The target is the BON domain-containing protein from Nitrospirillum amazonense, which may be shown here as a single domain: MPRLPEVPLAFVVSAALRRHSLLSLQWLSVSGTGSEVTLRGRVDNWPLRTLAEHIAWAVPGVARVHNLVDVEP
The binder is an antibody Fv, numbered straight along each chain, with H: and L: marking its heavy and light chains and no prefix on target residues; it starts as: VH: QVQLVQSGAEVKKPGASVKVSCKASGYTSTAYVMHWVRQAPGQGLEWMGYITPGSGSPEYNQKFKDRVTMTRDTSTSTVYMELSSLRSEDTAVYYCARYDFLNDEQDYWGQGTLVTVSS VL: DVVMTQSPLSLPVTLGQPASISCRSSQSLLDRKGNNWLHWFQQRPGQSPRRLIYKASNRDSGVPDRFSGSGSGTDFTLKISRVEAEDVGVYYCSQFLKLPLTFGGGTKVEIK

Predicted starting complex, target first:
Amino acid sequence: MPRLPEVPLAFVVSAALRRHSLLSLQWLSVSGTGSEVTLRGRVDNWPLRTLAEHIAWAVPGVARVHNLVDVEP
Amino acid sequence: QVQLVQSGAEVKKPGASVKVSCKASGYTSTAYVMHWVRQAPGQGLEWMGYITPGSGSPEYNQKFKDRVTMTRDTSTSTVYMELSSLRSEDTAVYYCARYDFLNDEQDYWGQGTLVTVSS
Amino acid sequence: DVVMTQSPLSLPVTLGQPASISCRSSQSLLDRKGNNWLHWFQQRPGQSPRRLIYKASNRDSGVPDRFSGSGSGTDFTLKISRVEAEDVGVYYCSQFLKLPLTFGGGTKVEIK
Repeated sequence: MPRLPEVPLAFVVSAALRRHSLLSLQWLSVSGTGSEVTLRGRVDNWPLRTLAEHIAWAVPGVARVHNLVDVEP
Repeated sequence: QVQLVQSGAEVKKPGASVKVSCKASGYTSTAYVMHWVRQAPGQGLEWMGYITPGSGSPEYNQKFKDRVTMTRDTSTSTVYMELSSLRSEDTAVYYCARYDFLNDEQDYWGQGTLVTVSS
Repeated sequence: DVVMTQSPLSLPVTLGQPASISCRSSQSLLDRKGNNWLHWFQQRPGQSPRRLIYKASNRDSGVPDRFSGSGSGTDFTLKISRVEAEDVGVYYCSQFLKLPLTFGGGTKVEIK
């Protein structure tokens, strides 16, 4: 059977972040190649930065998360 | 029920390193960070940093940045804190404490590990 | 770093009477949503700390209702309405808004 086109992991991670009720209003962007993703943007507090990383890491196929999100209380 | 069990007390000489472990049992797959907090004899609490067990990413108090390393072993649900170049003022009880990302969850603390640094 | 200052340092109390502990921060602990990132911890003799109150006024699960927290911005208070023998210990306030996380110096509560 032909393989279905693969969706880039950055797109999947970005969708997961947007769906999360605590992160949906935060200023987050996701980039990356292969199995590595990079998080950028701004969140209201440090627990939200950590939550974003946790969600990204939990996406199947993600092997590294580079968290560059700024915290602006 | 979450429990945090730490490694036993240690006696070290100045200049050595110590590595304290903190093993989580019960519900260990939830989203959380593991904090390390120390308490010198007769003194208050001092935050050393945290590690995110999922990603293994640490965040250190700048005071300890050059001497502390936090790591984890996901297969055993254990986090570690290693402090190098020990001095007498590092004598303290070292606690691990679990904190969920949302701040609203009940916290959990290990029993503490006494590290004594003496010549 | 945010400096947390507690008073009094020592608080002898009579069983059944109220107790009040003050905590001040060097910076406001209000975030943009109006939450105060101030927590209260209890450390009984020989035990690990335990969180009692989170975000200034919210009691943790299993914490007796005789404990209450109040205050906003830089001034906060922990109250025990009727002190019991099991309340002996050291109480710490802590700010969780900015890294590094910082704690007050503690208030020792003891029965007189």
Everything said here about structure or binding comes from a prediction model scoring the modelled interface, and none of it has been measured in a laboratory.

We begin with the starting design as the parent, and a variant replaces the parent only when it is predicted to bind better. The first variant is H:T52→L/H:G54→L/L:L99→A. In the parent, H:T52 in CDR-H2 packs against T50, H:G54 in the same loop makes a hydrogen bond to W57 through its backbone, and L:L99 in CDR-L3 rests on W46. The interaction between the target and this variant is predicted to benefit greatly, so it becomes the parent. H:L52 now packs against E53 and H54, H:L54 reaches H54 and A58, and L:A99 still touches W46. A likely reason is that two leucines offer far more greasy surface than a threonine and a glycine, though the three changes are not separated.

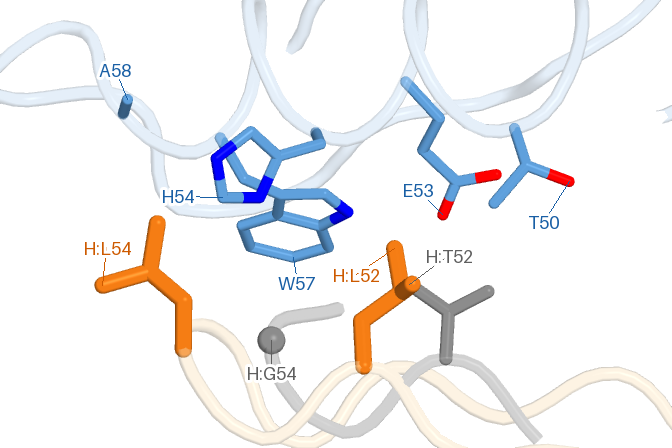
Close-up of H:T52→L/H:G54→L, with the old side chains in gray, the new ones in orange and target residues T50, E53, H54, W57 and A58 in blue. Here and below, any dashes link polar atoms that lie close in one sampled model; the text counts only contacts that most of the models share.

Next comes H:F101→L/L:W37→Q. H:F101 in CDR-H3 packs against T50, L51 and H54, while L:W37, beside CDR-L1, covers N45 and P47. H:F101→L/L:W37→Q vs. the parent: weaker, by prediction, and the parent stays. H:L101 keeps all three of its neighbors, but L:Q37 holds only N45 and lets go of P47. Several heavy-chain residues pick up W46, without rescuing the predicted result. Perhaps the polar glutamine is a poorer partner for a proline than the broad, greasy tryptophan was; the pairing leaves the share of each change open.

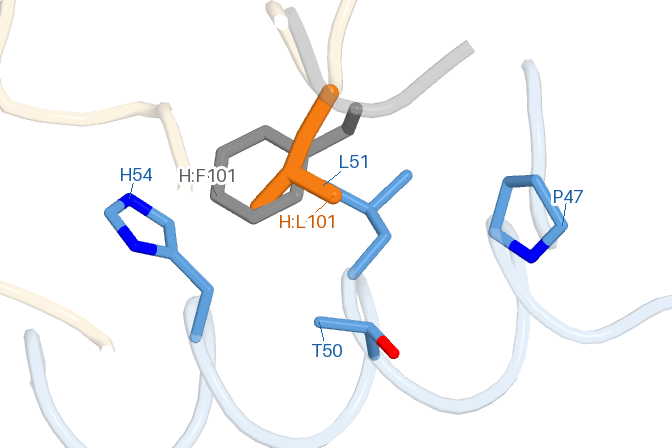
Close-up of H:F101→L near target residues P47, T50, L51 and H54.

Now take H:S57→H/L:F96→L. H:S57, in CDR-H2, hydrogen-bonds to E53 and packs against W57. L:F96, in CDR-L3, has only marginal contact with W46 and P47. Relative to the parent, this variant probably binds much worse, so we do not carry it forward. H:H57 still lies against W57, but the hydrogen bond to E53 is gone; L:L96 packs against P47. The lost hydrogen bond is a plausible cause, although the change at L:96 came along with it.

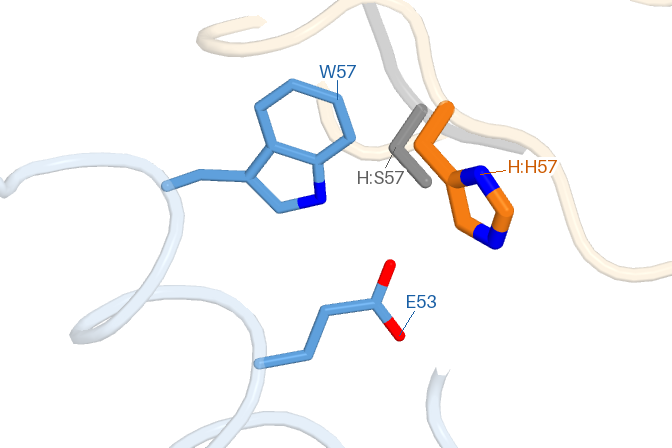
Close-up of H:S57→H near target residues E53 and W57.

The following variant is H:S57→N/L:L97→I. We have just met H:S57 and its bond to E53. L:L97, in CDR-L3, packs against N45 and P73, and its backbone pairs with the backbone of W46 through a hydrogen bond. As for this variant, the binder is predicted to end up binding far worse, and the parent is kept. The model finds no arrangement of the complex it can trust, so there are no new contacts to read. Both replacements look mild on paper, and nothing here tells us which one does the damage.

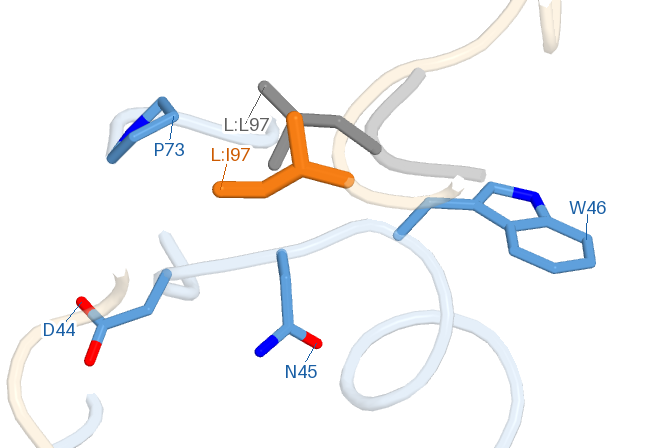
Close-up of L:L97→I near target residues D44, N45, W46 and P73.

Three changes come together in H:L52→T/H:L54→M/H:F101→L. In the parent, H:L52 packs against E53 and H54, H:L54 against H54 and A58, and H:F101 against T50, L51 and H54. The complex formed by the target and the binder bearing these changes is likely looser than with the parent, which therefore remains. H:T52 now just grazes T50 and H54, H:M54 packs against H54 and W57, and H:L101 keeps the contacts of the phenylalanine. Elsewhere L:R32 loses its hydrogen bond to the backbone of E72. The shorter, more polar threonine may be part of the story, since it fills less space than leucine, but the trio cannot be pulled apart.

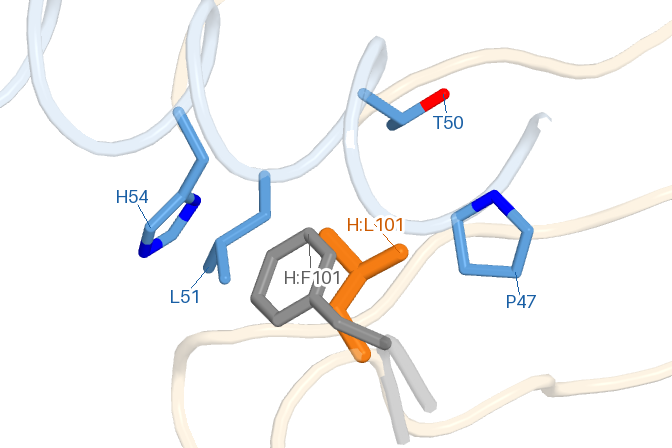
Close-up of H:F101→L near target residues P47, T50, L51 and H54.

Consider H:T30→S/L:R32→E. H:T30, in CDR-H1, is at the edge of contact with H54. L:R32, in CDR-L1, does much more: it forms a salt bridge with D44, packs against D44 and P73, and hydrogen-bonds to the backbone of E72. H:T30→S/L:R32→E and its consequence for complex formation with the target: a large predicted loss, and no change of parent. H:S30 has no lasting contact with the target, and L:E32 sits against D44 with the same negative charge. An attraction has probably become a repulsion, which is a simple explanation for much of the loss.

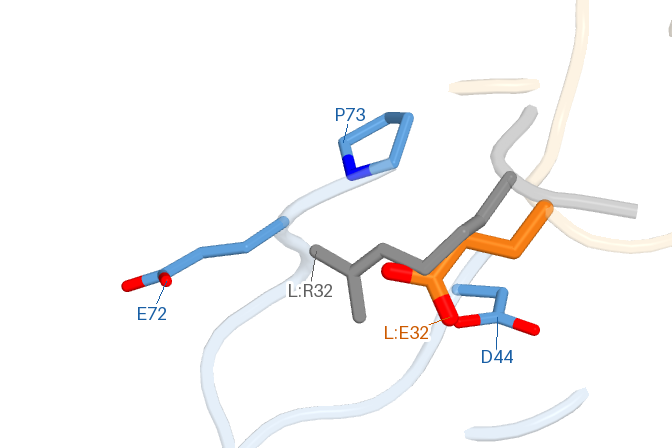
Close-up of L:R32→E near target residues D44, E72 and P73.

Another variant of the same parent is H:L102→S/L:K33→R. H:L102, in CDR-H3, packs against L22, and L:K33, in CDR-L1, forms a salt bridge with D44. The interaction between the target and this variant is predicted to benefit, and it becomes the new parent. H:S102 hardly reaches L22 any more. L:R33 keeps the salt bridge with D44 and adds a hydrogen bond from its side chain to the backbone of L22. Arginine can make more hydrogen bonds than lysine while carrying the same charge, which may explain the gain, but the serine change arrived with it.

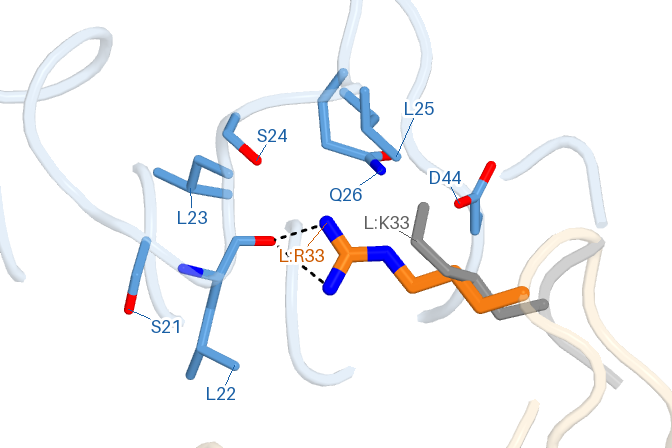
Close-up of L:K33→R near target residues S21, L22, L23, S24, L25, Q26 and D44.

On this parent we try H:F101→Y/L:F96→L. H:F101 still packs against T50, L51 and H54, and L:F96 still only skims W46 and P47. H:F101→Y/L:F96→L vs. the parent: much weaker, by prediction, so the parent is unchanged. The contacts at the changed sites do not show why. H:Y101 keeps all three neighbors and even gains a hydrogen bond to H54, and L:L96 sits much as the phenylalanine did. What does go missing is the packing of H:L52 against T50 and H54, so the added hydroxyl may be upsetting its neighborhood.

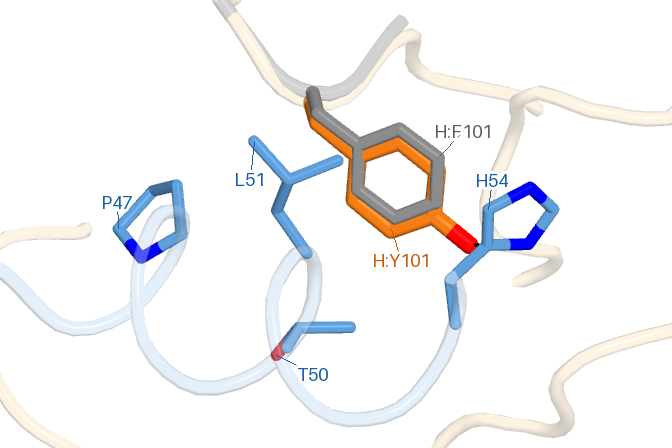
Close-up of H:F101→Y near target residues P47, T50, L51 and H54.

In L:L30→W/L:R32→D, both changes lie in CDR-L1. L:L30 is at the margin of contact with P73, whereas L:R32 packs against D44 and P73. Relative to the parent, this variant probably binds far worse, and it is dropped. The model offers no dependable placement, so the new contacts are unknown. Still, an aspartate at L:32 would put a negative charge where D44 already supplies one, which fits the poor prediction. The bulky tryptophan may matter as well.

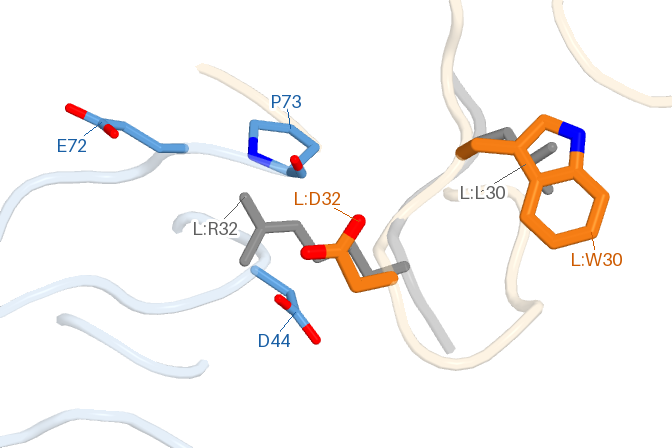
Close-up of L:L30→W/L:R32→D near target residues D44, E72 and P73.

The variant H:L52→S/H:S57→P/L:L97→R touches three contact sites at once. H:L52 now packs against T50, E53 and H54; H:S57 hydrogen-bonds to E53 and packs against W57; L:L97 packs against N45 and P73 and pairs with the backbone of W46. As for this variant, the binder is predicted to end up binding far worse, leaving the parent in place. Again there is no reliable arrangement to inspect. One likely contributor is that proline has no side-chain group able to replace the serine's hydrogen bond to E53, but any of the three could be at fault.

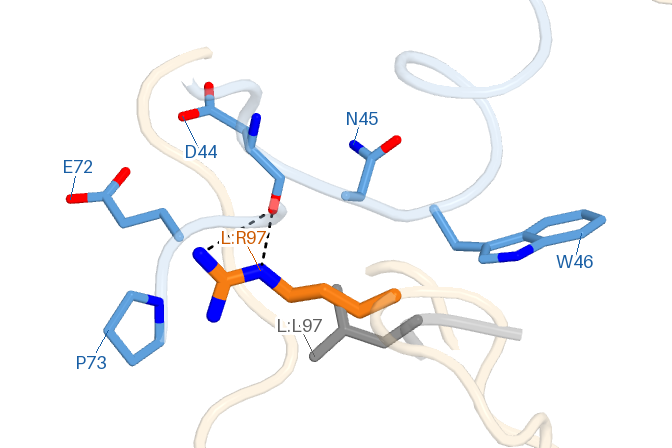
Close-up of L:L97→R near target residues D44, N45, W46, E72 and P73.

Both changes in H:L52→W/H:L54→E fall in CDR-H2. H:L52 packs against T50, E53 and H54, and H:L54 against H54, W57 and A58. The complex formed by the target and the binder bearing this pair is likely much looser than with the parent, so the parent stands. H:W52 packs against T50, L51 and H54. H:E54 hydrogen-bonds to H54 and packs against it, but gives up W57 and A58. Meanwhile H:F101 loses T50 and H54, perhaps because the large tryptophan crowds it out.

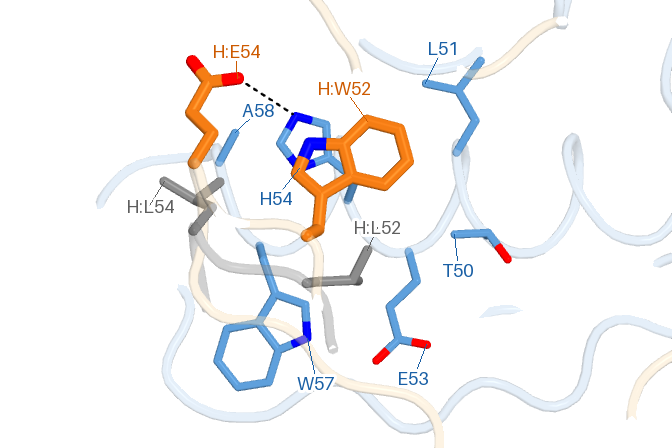
Close-up of H:L52→W/H:L54→E near target residues T50, L51, E53, H54, W57 and A58.

Glutamate returns to L:32, with a new partner, in H:S102→Y/L:R32→E. H:S102 only brushes L22, while L:R32 packs against D44 and P73. H:S102→Y/L:R32→E and its consequence for complex formation with the target: a predicted loss, with the parent retained. H:Y102 gains real packing against L22 and L48. L:E32 makes a hydrogen bond to D44 through its backbone, yet its side chain brings a like charge close to that same aspartate, and L:D31 does too. Charge repulsion probably outweighs the tyrosine's extra contact.

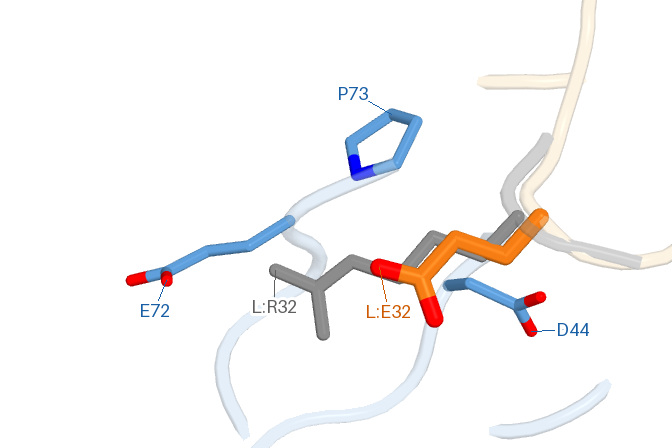
Close-up of L:R32→E near target residues D44, E72 and P73.

In H:A31→P/L:F96→H, neither old residue is doing much. H:A31, in CDR-H1, lightly touches H54, and L:F96 lightly touches W46 and P47. The interaction between the target and this variant is predicted to suffer, and we keep the parent. H:P31 packs more firmly against H54, and L:H96 stays at the margin as before. These contacts do not explain the loss, and it is better to say so than to invent a cause.

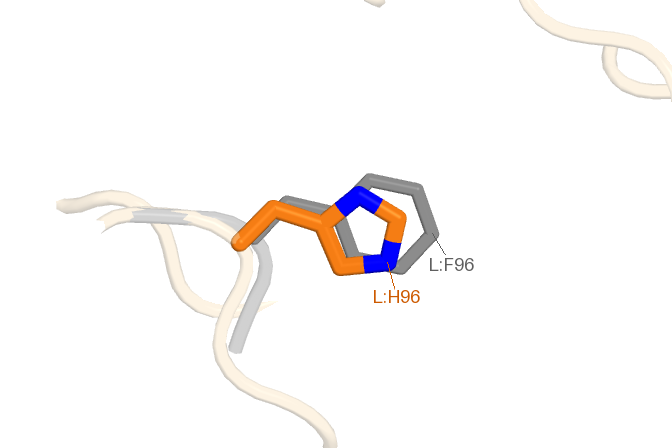
Close-up of L:F96→H, where no target residue is close enough to be drawn.

Here is H:S57→F/L:W37→T. H:S57 holds E53 by a hydrogen bond and lies against W57; L:W37 packs against N45 and P47. H:S57→F/L:W37→T vs. the parent: far weaker, by prediction, so nothing is carried forward. The model cannot settle the complex, and no contacts can be compared. Phenylalanine has no polar group in its side chain with which to hold E53, which may contribute, as may the loss of the large tryptophan surface.

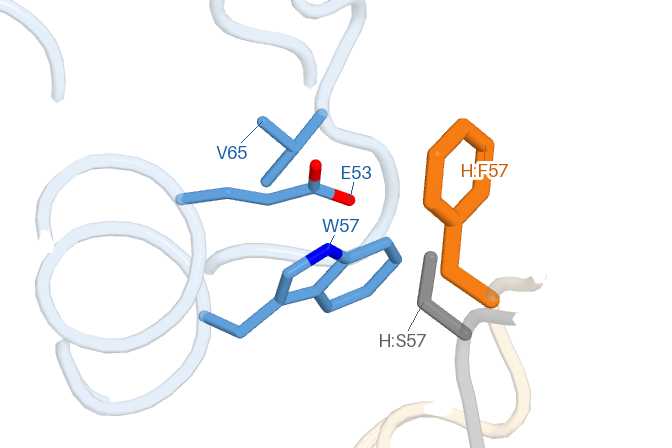
Close-up of H:S57→F near target residues E53, W57 and V65.

H:57 changes once more in H:S57→L/L:K98→T. The serine's contacts are as before, and L:K98, in CDR-L3, packs against P73. Relative to the parent, this variant probably binds far worse, and the parent survives. This time the contacts are readable: H:L57 packs against both E53 and W57, but makes no hydrogen bond. L:T98 barely meets W46 and V71, and H:L54 loses A58. Leucine's greasy side chain cannot satisfy E53 as a hydroxyl can, a likely but not isolated cause.

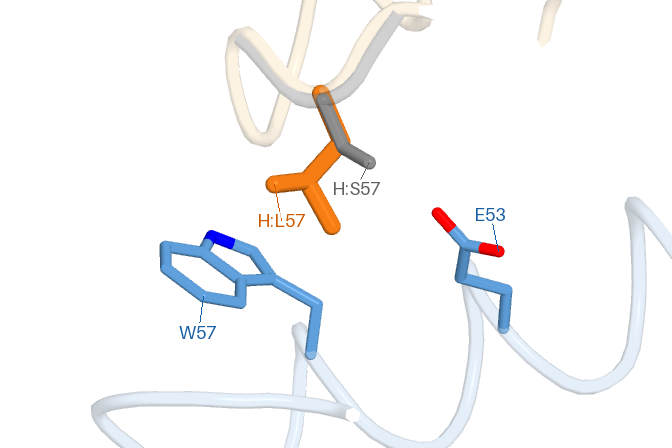
Close-up of H:S57→L near target residues E53 and W57.

We turn to H:Y50→Q/L:F96→M. H:Y50, in CDR-H2, packs against W46 and T50 and hydrogen-bonds to T50. L:F96 is still a marginal neighbor of W46 and P47. As for this variant, the binder is predicted to end up binding better, and it becomes the parent. H:Q50 hydrogen-bonds to both W46 and T50 while still packing against W46. L:M96 has the same faint contacts as the phenylalanine. The extra hydrogen bond from a polar side chain is a reasonable explanation, with the methionine's share unknown.

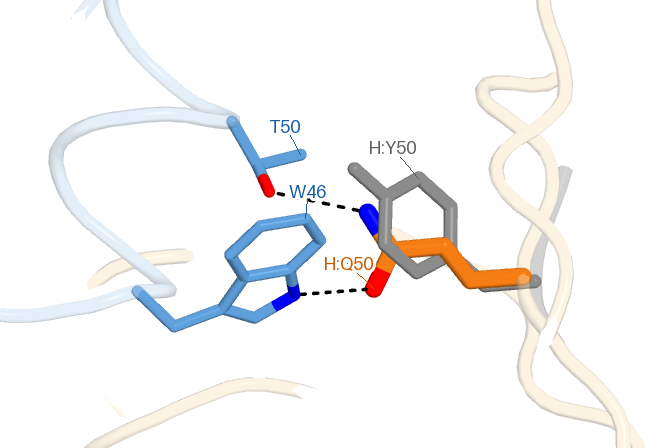
Close-up of H:Y50→Q near target residues W46 and T50.

Built on that parent is H:F101→R/L:R32→P. H:F101 packs against T50, L51 and H54. L:R32 now forms a salt bridge with E72, hydrogen-bonds to its backbone and packs against P73. The complex formed by the target and the binder bearing these changes is likely looser than with the parent, which stays. H:R101 finds no stable partner on the target, although H:Y32 moves onto L51 and H54. L:P32 packs against D44 and P73 but, being uncharged, cannot form the salt bridge. Losing that charge pairing probably costs something, as may losing the phenylalanine.

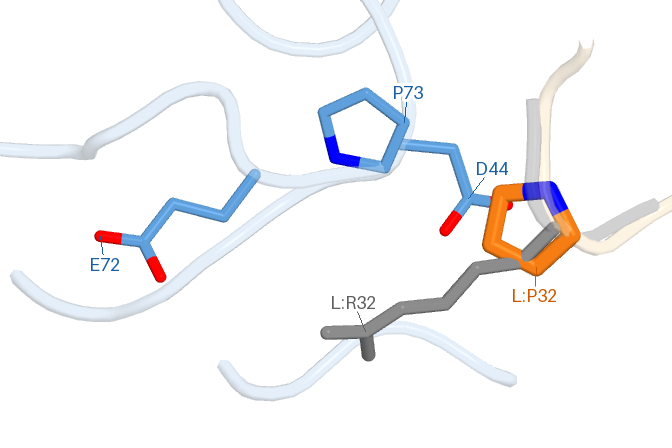
Close-up of L:R32→P near target residues D44, E72 and P73.

Then there is H:A31→S/H:L52→T/H:S55→V. H:A31 lightly touches H54, H:L52 packs against T50, E53 and H54, and H:S55, in CDR-H2, packs against W57. H:A31→S/H:L52→T/H:S55→V and its consequence for complex formation with the target: a predicted loss, so the parent is not replaced. H:S31 has no steady contact and H:T52 just skims T50 and H54. H:V55 spreads over H54, W57 and A58, but H:L54 gives up W57 and A58. The valine may simply be taking over surface that the leucine already used, while the threonine covers less than its predecessor.

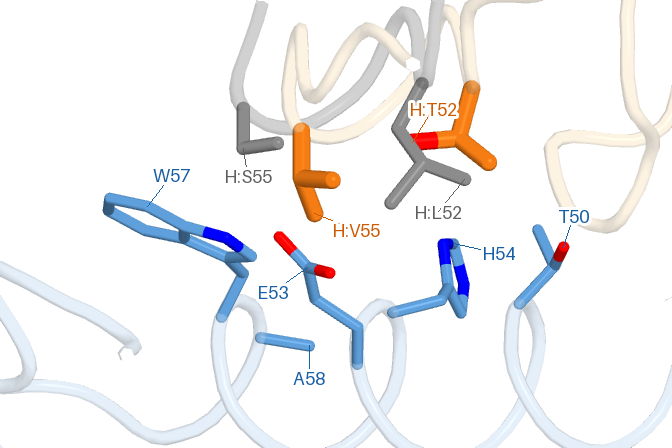
Close-up of H:L52→T/H:S55→V near target residues T50, E53, H54, W57 and A58.

The best design is therefore the parent of that last comparison, which carries H:Y50→Q, H:T52→L, H:G54→L, H:L102→S, L:K33→R, L:F96→M and L:L99→A, and is predicted to bind far better than the start: VH: QVQLVQSGAEVKKPGASVKVSCKASGYTSTAYVMHWVRQAPGQGLEWMGQILPLSGSPEYNQKFKDRVTMTRDTSTSTVYMELSSLRSEDTAVYYCARYDFSNDEQDYWGQGTLVTVSS VL: DVVMTQSPLSLPVTLGQPASISCRSSQSLLDRRGNNWLHWFQQRPGQSPRRLIYKASNRDSGVPDRFSGSGSGTDFTLKISRVEAEDVGVYYCSQMLKAPLTFGGGTKVEIK

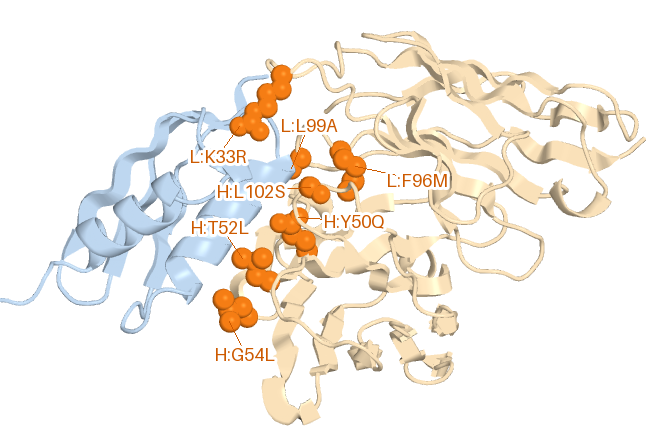
The whole final complex, with the target in pale blue, the binder in pale orange and the side chains that differ from the start as orange spheres.

What does this target want from a binder? The predictions favor a greasy CDR-H2 tip over T50, E53, H54, W57 and A58. Leucine serves well at H:52, where threonine, serine and tryptophan all appear in weaker variants, and at H:54, where methionine and glutamate do. Beside them, H:57 favors a small side chain that can hydrogen-bond to E53: serine stays, and histidine, asparagine, proline, phenylalanine and leucine all come with large predicted losses, though always alongside another change. At H:50, a polar glutamine that reaches W46 and T50 looks better than tyrosine. H:101 favors phenylalanine against T50, L51 and H54; leucine, tyrosine and arginine all sit in weaker variants, even where the contacts survive.

On the light chain, the predictions favor positive charge facing D44 and E72. Arginine suits L:32 and L:33, and glutamate, aspartate or proline at L:32 is best avoided. Keep the broad tryptophan at L:37 over N45 and P47, and leucine at L:97, beside N45, W46 and P73, remembering that their replacements were never tested alone. A small alanine is acceptable at L:99 against W46. L:96 touches the target too lightly to support a firm rule. H:E59, which forms a salt bridge with R49, was never varied, so keeping it is the cautious choice. Above all, avoid adding negative charge near D44, and avoid giving up the hydrogen bond to E53 for bulk or grease.